# Designing a minibinder along a strand of 3-deoxy-8-phosphooctulonate synthase

A phenylalanine sits midway along a strand of bacterial 3-deoxy-8-phosphooctulonate synthase, flanked by a leucine and an isoleucine. Our 63-residue minibinder starts with a strand of its own paired alongside. Every structure and outcome here is a computed prediction, untested by experiment.

Target: MKPWRKTGAVINVKKPQFVSPGQMGNIVDKFKEGGNEKVILCDRGANFGYDNLVVDMLGFSIMKKVSGNSPVIFDVTHALQCRDPFGAASGGRRAQVAELARAGMAVGLAGLFIEAHPDPEHAKCDGPSALPLAKLEPFLKQMKAIDDLVKGFEELDTSK

Starting binder: MKVFIVVDGAKVEVAEDEEEEEELLEAAYEFARNNRNPFFVLVELVDEEGKRILVIIFFKSSR

Here is the predicted structure of the unmutated complex.
């Protein structure tokens, strides 16, 4: 057996694009068997055979349930990656970072994962989807406002 | 590059190597497990020397 990390270390596990949210339960179980009981789950969307990724907004809660209530975060900038059909480098939809992030925040999350760069236009990789660093503070203020709103709601019990 | 973020109720932590990153991930996990309504943001960015660093921003729980 080859342990990758010391027993007890926290692992940030990104869901593969071809794995369902429900299947993440098996992945978490494998980490627990290997001595990594503390995991943060990170979703960056799924590939349906088109140029862009698609995020299942219901998948966040599924992953939380099947992992035994692990923290779930949303990797917004990687979810906005798209294939450039005429180029070799990955593309991105940077202009839509805030709107996609706001959609995910409305579900209720433990957090976000984002890539930021002081000059994304000249970044060597992931630049097309990276958030300009100068926009990070106003972006975070928007996300905090939504987080406060959503986490203040009472649970809507639909079973009755 | 100095990372300085001013958002009321936020605490900013920076990790510049793998050991510090492990410590910050542990802090994020414990923060999420010990608070009713946790919210934190992991930021991967490039510093002034071109090095990729991890920044974690912890937001104060409103309750």
């Amino acid at each position: 057996m080859k342990p990758w990390r010391k027993t007890g270390a926290v692992i940030n596990v990104k869901k593969p694009q071809f794995v369902s949210p429900g299947q993440m339960g098996n992945i978490v179980d494998k980490f627990k068997e290997g001595g990594n009981e503390k995991v943060i789950l990170c979703d960056r969307g799924a590939n349906f055979g088109y140029d862009n990724l698609v995020v299942d907004m219901l998948g966040f809660s599924i992953m939380k349930k099947v992992s035994g209530n692990s923290p779930v975060i949303f990797d917004v900038t990687h979810a906005l990656q798209c294939r450039d059909p005429f180029g070799a480098a990955s593309g991105g939809r940077r202009a839509q970072v805030a709107e996609l992030a706001r959609a995910g925040m409305a579900v209720g999350l433990a957090g976000l994962f984002i890539e930021a760069h002081p000059d994304p236009e000249h970044a060597k990789c992931d630049g097309p989807s990276a958030l300009p660093l100068a926009k990070l503070e106003p972006f975070l203020k928007q996300m905090k406002a939504i987080d406060d709103l959503v986490k203040g709601f009472e649970e809507l019990d639909t079973s009755k | 590059m100095k990372v300085f973020i001013v958002v009321d109720g936020a605490k900013v932590e920076v990790a510049e190597d793998e050991e510090e990153e492990e410590e910050l991930l542990e802090a994020a996990y414990e923060f999420a497990r010990n608070n009713r309504n946790p919210f934190f943001v992991l930021v991967e960015l490039v510093d002034e020397e071109g090095k990729r660093i991890l920044v974690i921003i912890f937001f104060k729980s409103s309750r």

That phenylalanine is the target's F113. The binder's second strand, roughly positions 39 to 46, runs past it, its helix covers target V10, I40 and P71, and its third strand meets the target helix bearing L140 and K144. Each round makes several binder changes to the running best, initially the starting design.

## The helix and the paired strand

Round 1 tries V7->K, Y29->F, A32->R and L42->Q, and the variant is predicted to bind far more weakly than the running best. No reliable pose emerges, so there are no new contacts to read. Originally, binder A32 lies against target P71 and binder L42 against target F113. A long charged side chain and a polar one may suit those greasy spots poorly, but no change is isolated.

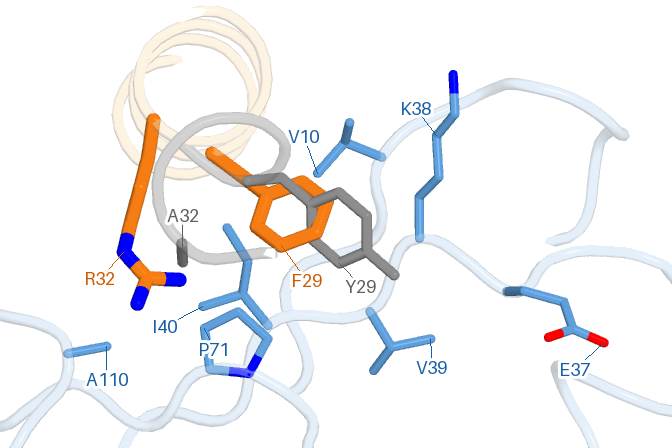
Y29->F and A32->R near target V10, I40 and P71, with old side chains gray, new ones orange and target residues blue. Dashes in these pictures mark polar contacts in a single prediction; the text counts only contacts that most of the models share.

In round 2, E26->Q, P38->G, F39->M and V43->I are predicted to roughly preserve affinity. Binder Q26 gives up a salt bridge to target K38, while I43 adds contact with target I114. Methionine at 39 keeps the phenylalanine's contacts with target M105, M143 and D147, suggesting that a ring is optional there. The starting design stays.

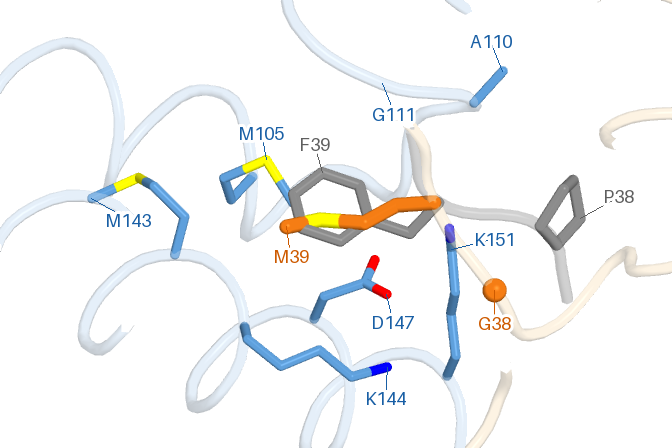
F39->M and P38->G with target M105, M143, D147 and K151.

Round 3 brings I5->R, L25->M, E30->D and F39->L, with little effect on affinity expected. Binder R5 leaves target L136, the shorter D30 loses the salt bridge to target K38, and L39 still reaches target M105. The interface seems to absorb these losses, but nothing is kept.

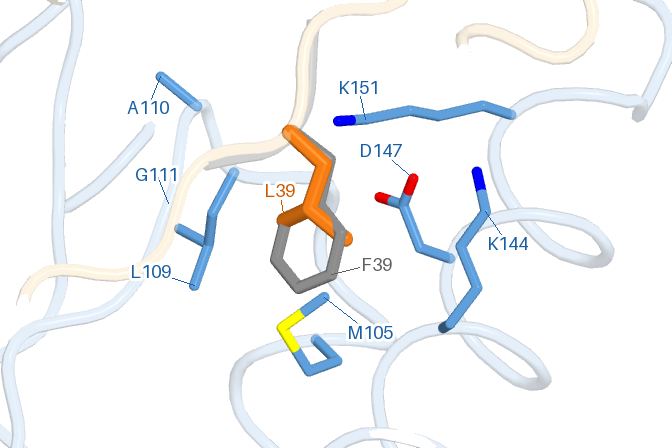
F39->L among target M105, K144 and D147.

For round 4's M1->L, Y29->W, N34->R and E44->D, predicted binding is about steady. Tryptophan covers most of the tyrosine's patch, including target V10, I40 and P71. Binder D44 remains a negative charge beside target E115, and L1 and R34 make no lasting contact. Again the starting design stays.

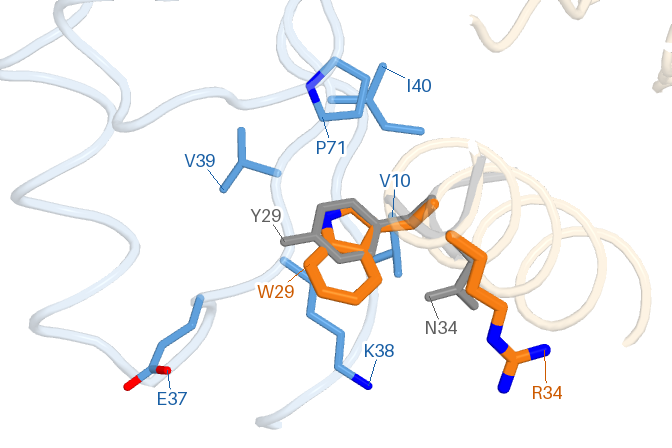
Y29->W and N34->R, shown with target V10, K38, I40 and P71.

## Around the target's M105, L140 and K144

Round 5's substitutions, E26->Q, P38->G, F39->M and F59->M, enhance predicted affinity, and this becomes the running best. Binder M39 now touches target L112 as well as M105 and M143. M59 holds the phenylalanine's place on target L140 and K144, and binder V7 and S62 also engage K144.

Round 2 shares the first three changes, so the difference lies in adding M59, keeping V43, or both. A flexible methionine may let its neighbors settle around the lysine more easily than a rigid ring does.

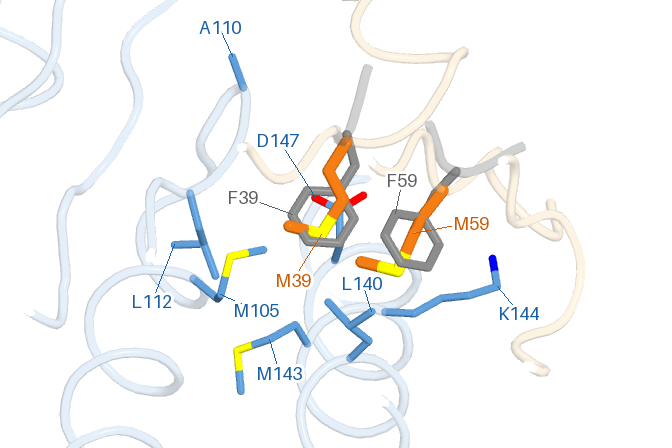
F39->M and F59->M against target M105, L112, L140, M143 and K144.

Round 6 combines E19->Q, E23->H, L25->H and A28->I, and the variant is modelled to bind more weakly. Binder positions 19 and 23 stay clear of the target, H25 adds target N12, and I28 fills in against target I40. Meanwhile binder I5 and V7 lose contacts along the target's L140 helix, so extra bulk on one side may unsettle the other.

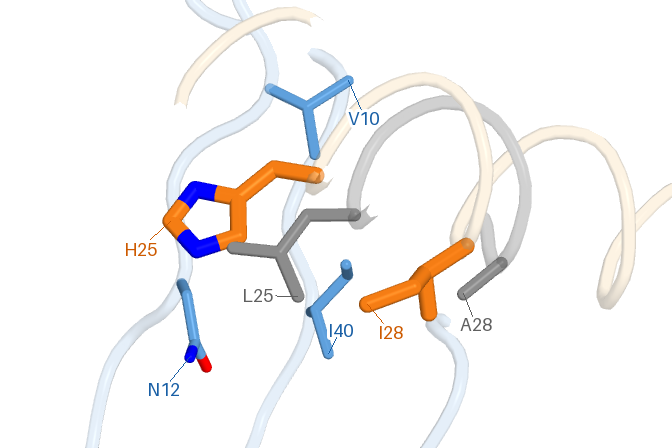
L25->H and A28->I beside target V10, N12 and I40.

## The loops and strand ends

In round 7, V6->E, N35->Q, G38->F and L42->M are predicted to reduce affinity. Binder M42 keeps the leucine's contacts with target I73 and F113, and E6 gains a backbone hydrogen bond to target E137. F38 still bonds to target K151, but its neighbor M39 slips off target G111 and M143. Replacing glycine may restrict the turn that seats that methionine.

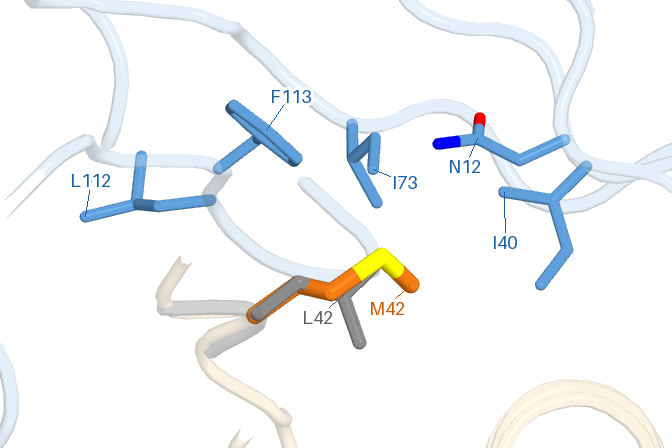
L42->M next to target I73, L112 and F113.

Round 8 tests V3->L, V6->S, E44->D and L45->F, with no real effect on affinity expected. The larger L3 and F45 both reach target L133, while binder V46 loses target H117. More hydrophobic contact at this edge brings no net gain, and the round 5 design stays.

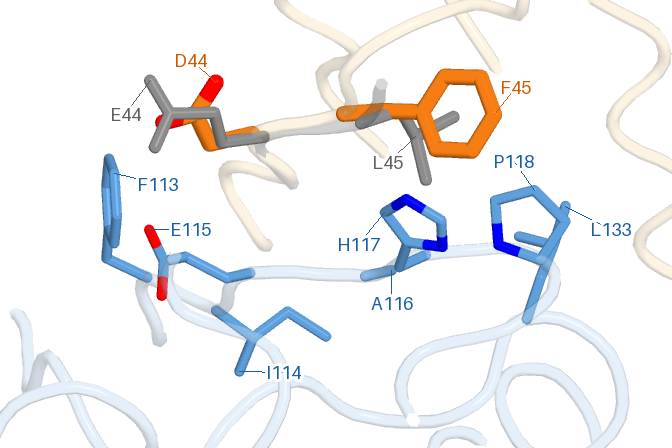
E44->D and L45->F with target F113, E115, A116 and L133.

For N35->Q, G38->K, M59->F and S61->Y in round 9, predicted binding is lower. Binder K38 trades the backbone bond to target K151 for a salt bridge with target D148. M39 loses target G111 and L112, and K60 loses its backbone bond to target K144. Undoing two of round 5's changes may contribute, though Q35 and Y61 also lose their light touch on the target.

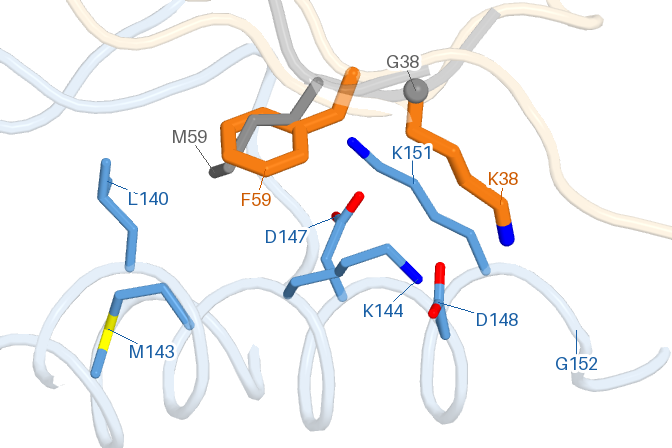
G38->K and M59->F along the target's L140, K144, D148 and K151.

Round 10's substitutions, V6->D, N35->L, V46->T and R52->K, enhance predicted affinity, and all four carry forward. Where asparagine only grazed the target, binder L35 rests on A110 and K151. T46 extends the backbone pairing to target A116, and D6 makes a backbone bond to target E137 despite their like charges.

Binder R52 had no stable partner, whereas K52 forms salt bridges with target E115 and D126. A positive charge suits that acidic pair, although the credit belongs to the whole set.

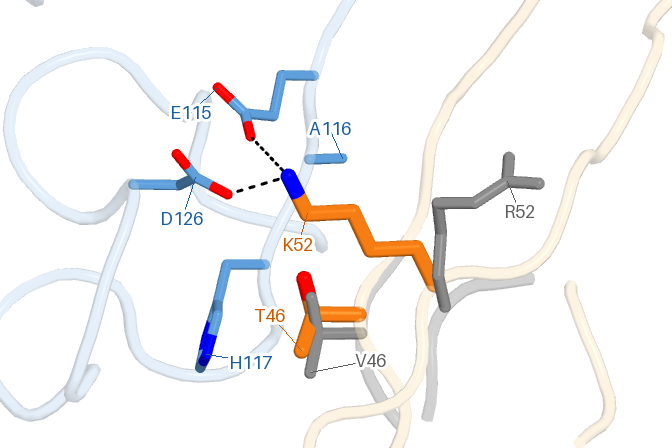
V46->T and R52->K by target E115, A116, H117 and D126.

## The patch around the target's I40 and I73

Round 11 makes Y29->W, F40->Y, I57->N and M59->I, and the variant is predicted to bind far more weakly. Binder W29 keeps the tyrosine's contacts and was tolerated in round 4, making it a less likely cause. Y40 loses target I40, and N57 puts a polar amide against target L140. Both bring polarity to greasy surfaces, which may be costly. I59 keeps the methionine's partners.

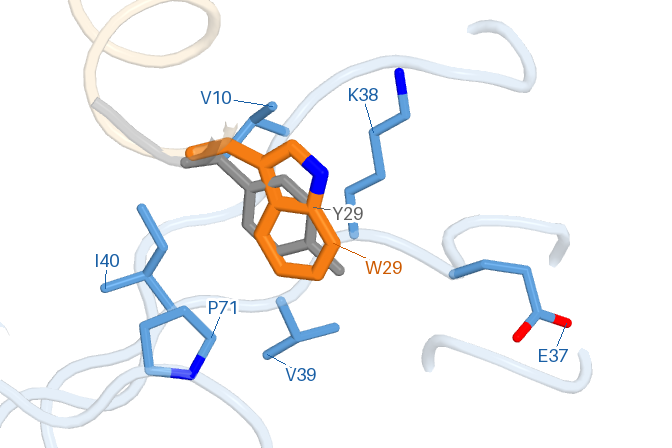
Y29->W over target V10, K38, V39, I40 and P71.

In round 12, I5->L, V7->I, F40->Y and E44->Y are predicted to reduce affinity. Binder I7 touches more of the target helix, and Y44 removes the like charge beside target E115. However, L5 leaves target L140, M59 leaves target K144, and Y40 again loses target I40. That repeat suggests the added hydroxyl fits poorly, without proving it.

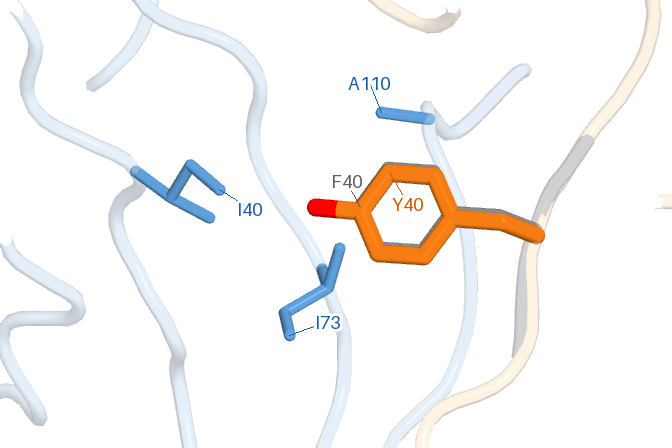
F40->Y with target I40, I73 and A110.

Round 13 introduces E21->W, Q26->W, Y29->Q and M59->W, and the expected effect on affinity is detrimental. Binder Y29 spanned target V10, K38, V39, I40 and P71, but glutamine retains only I40. W26 picks up target K38 and W59 hydrogen-bonds to target D147, yet these gains apparently cannot replace a broad aromatic face.

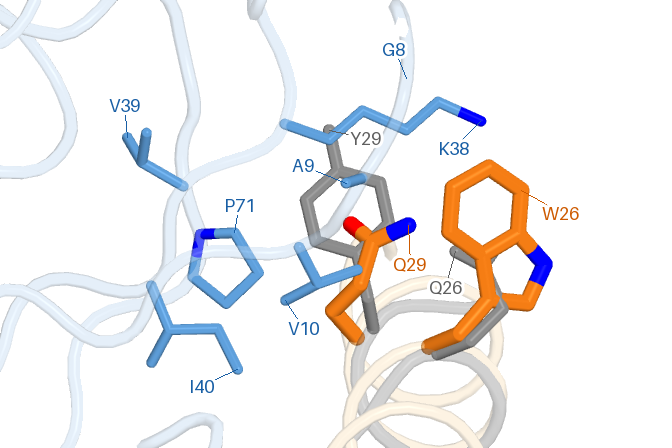
Y29->Q and Q26->W near target V10, K38, I40 and P71.

## Along the central strand

For round 14's E22->D, E44->M, K60->A and R63->M, predicted binding is about steady. Binder M44 lies on target F113 and E115 without the charge repulsion, and the strand pairing holds. A60 keeps its bond to target K144, since that bond uses the backbone. The round 10 design stays.

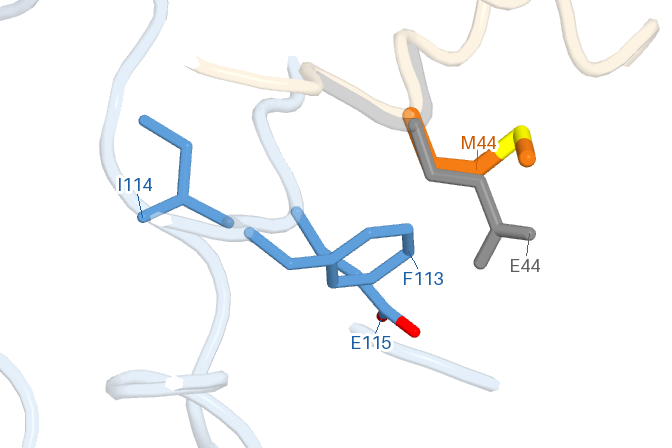
E44->M alongside target F113, I114 and E115.

Round 15's substitutions, E18->Y, F40->H, L42->I and K52->N, sharply reduce predicted affinity. The binder shifts position. H40 gains a hydrogen bond to the target's A110 backbone but abandons target I40 and I73, and I42 also loses I73. N52 forfeits the salt bridges to target E115 and D126. The strand pairing at 40 and 42 survives, suggesting that backbone bonds need side-chain support.

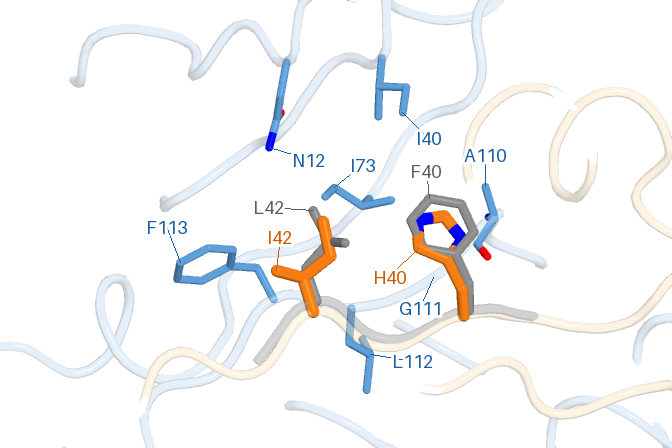
F40->H and L42->I around target I40, I73, A110 and F113.

Round 16 tries G38->N, M39->R, V43->L and I57->M, and the variant is modelled to bind far more weakly. Binder R39 makes a salt bridge with target D147, but it leaves the hydrophobic pocket of target M105, L112 and M143 and sits near the positive K151. N38 loses its backbone bond to that lysine. Vacating the pocket probably outweighs L43's added contacts with target I114 and L140.

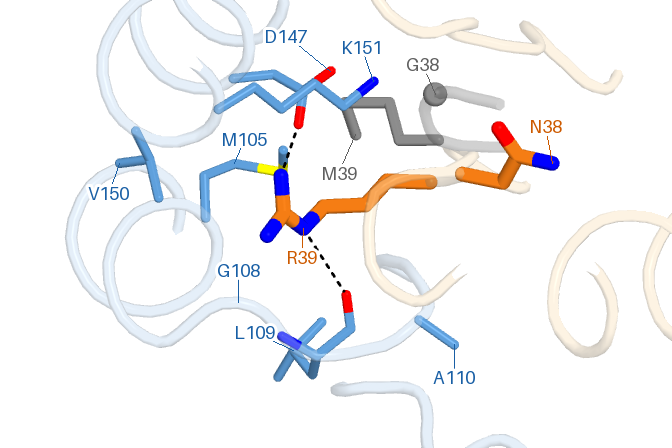
M39->R and G38->N with target M105, A110, D147 and K151.

In round 17, Q26->M, L35->W, E44->I and K60->L are predicted to reduce affinity. Binder I44 keeps the strand pairing and target F113, while W35 trades target A110 for G108. L60 touches target K144 without the earlier backbone bond, and binder residues 5 to 7 each lose a contact with that helix. These scattered losses do not single out a cause.

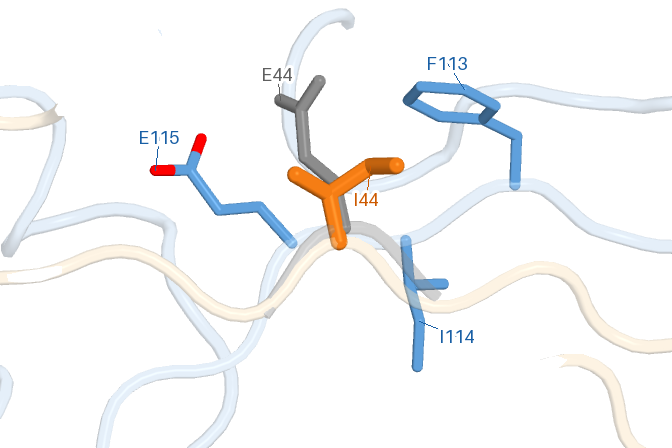
E44->I beside target F113, I114 and E115.

## What this target wants

The best design overall comes from round 10. It carries V6->D, E26->Q, N35->L, P38->G, F39->M, V46->T, R52->K and F59->M.

Final binder: MKVFIDVDGAKVEVAEDEEEEEELLQAAYEFARNLRNGMFVLVELTDEEGKKILVIIFMKSSR

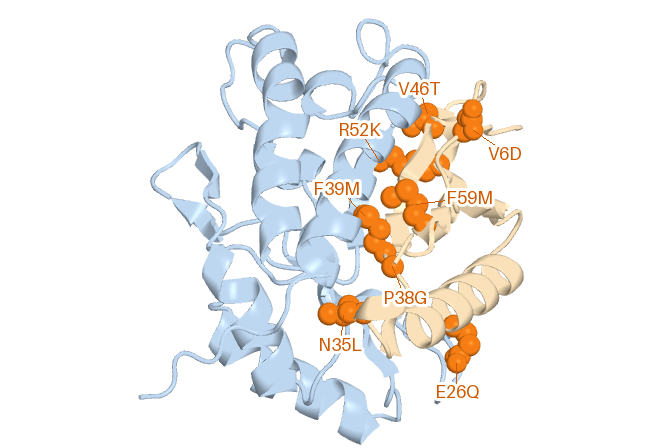
The final complex, with the target pale blue, the binder pale orange and side chains that differ from the start as orange spheres.

The predictions favor a binder strand paired with the target's backbone from A110 to A116 and supported by hydrophobic side chains. Binder position 39 suits methionine, or another greasy residue, against target M105 and M143. Phenylalanine at 40 and leucine at 42 cover target I40, I73 and F113, while position 44 is more forgiving.

Around that strand, they favor a large aromatic at binder 29, isoleucine at 57 and methionine at 59 over target L140, and glycine at 38. Leucine at 35, threonine at 46 and a lysine at 52 facing target E115 and D126 arrive together in a favorable set.

Because changes come in groups, the cautions are inferences. Avoid arginine at binder 39, polar replacements at 29, 40, 42 and 57, and crowding the turn at 38. In these models, a new salt bridge or hydrogen bond does not appear to repay the loss of hydrophobic contact at the center of the interface.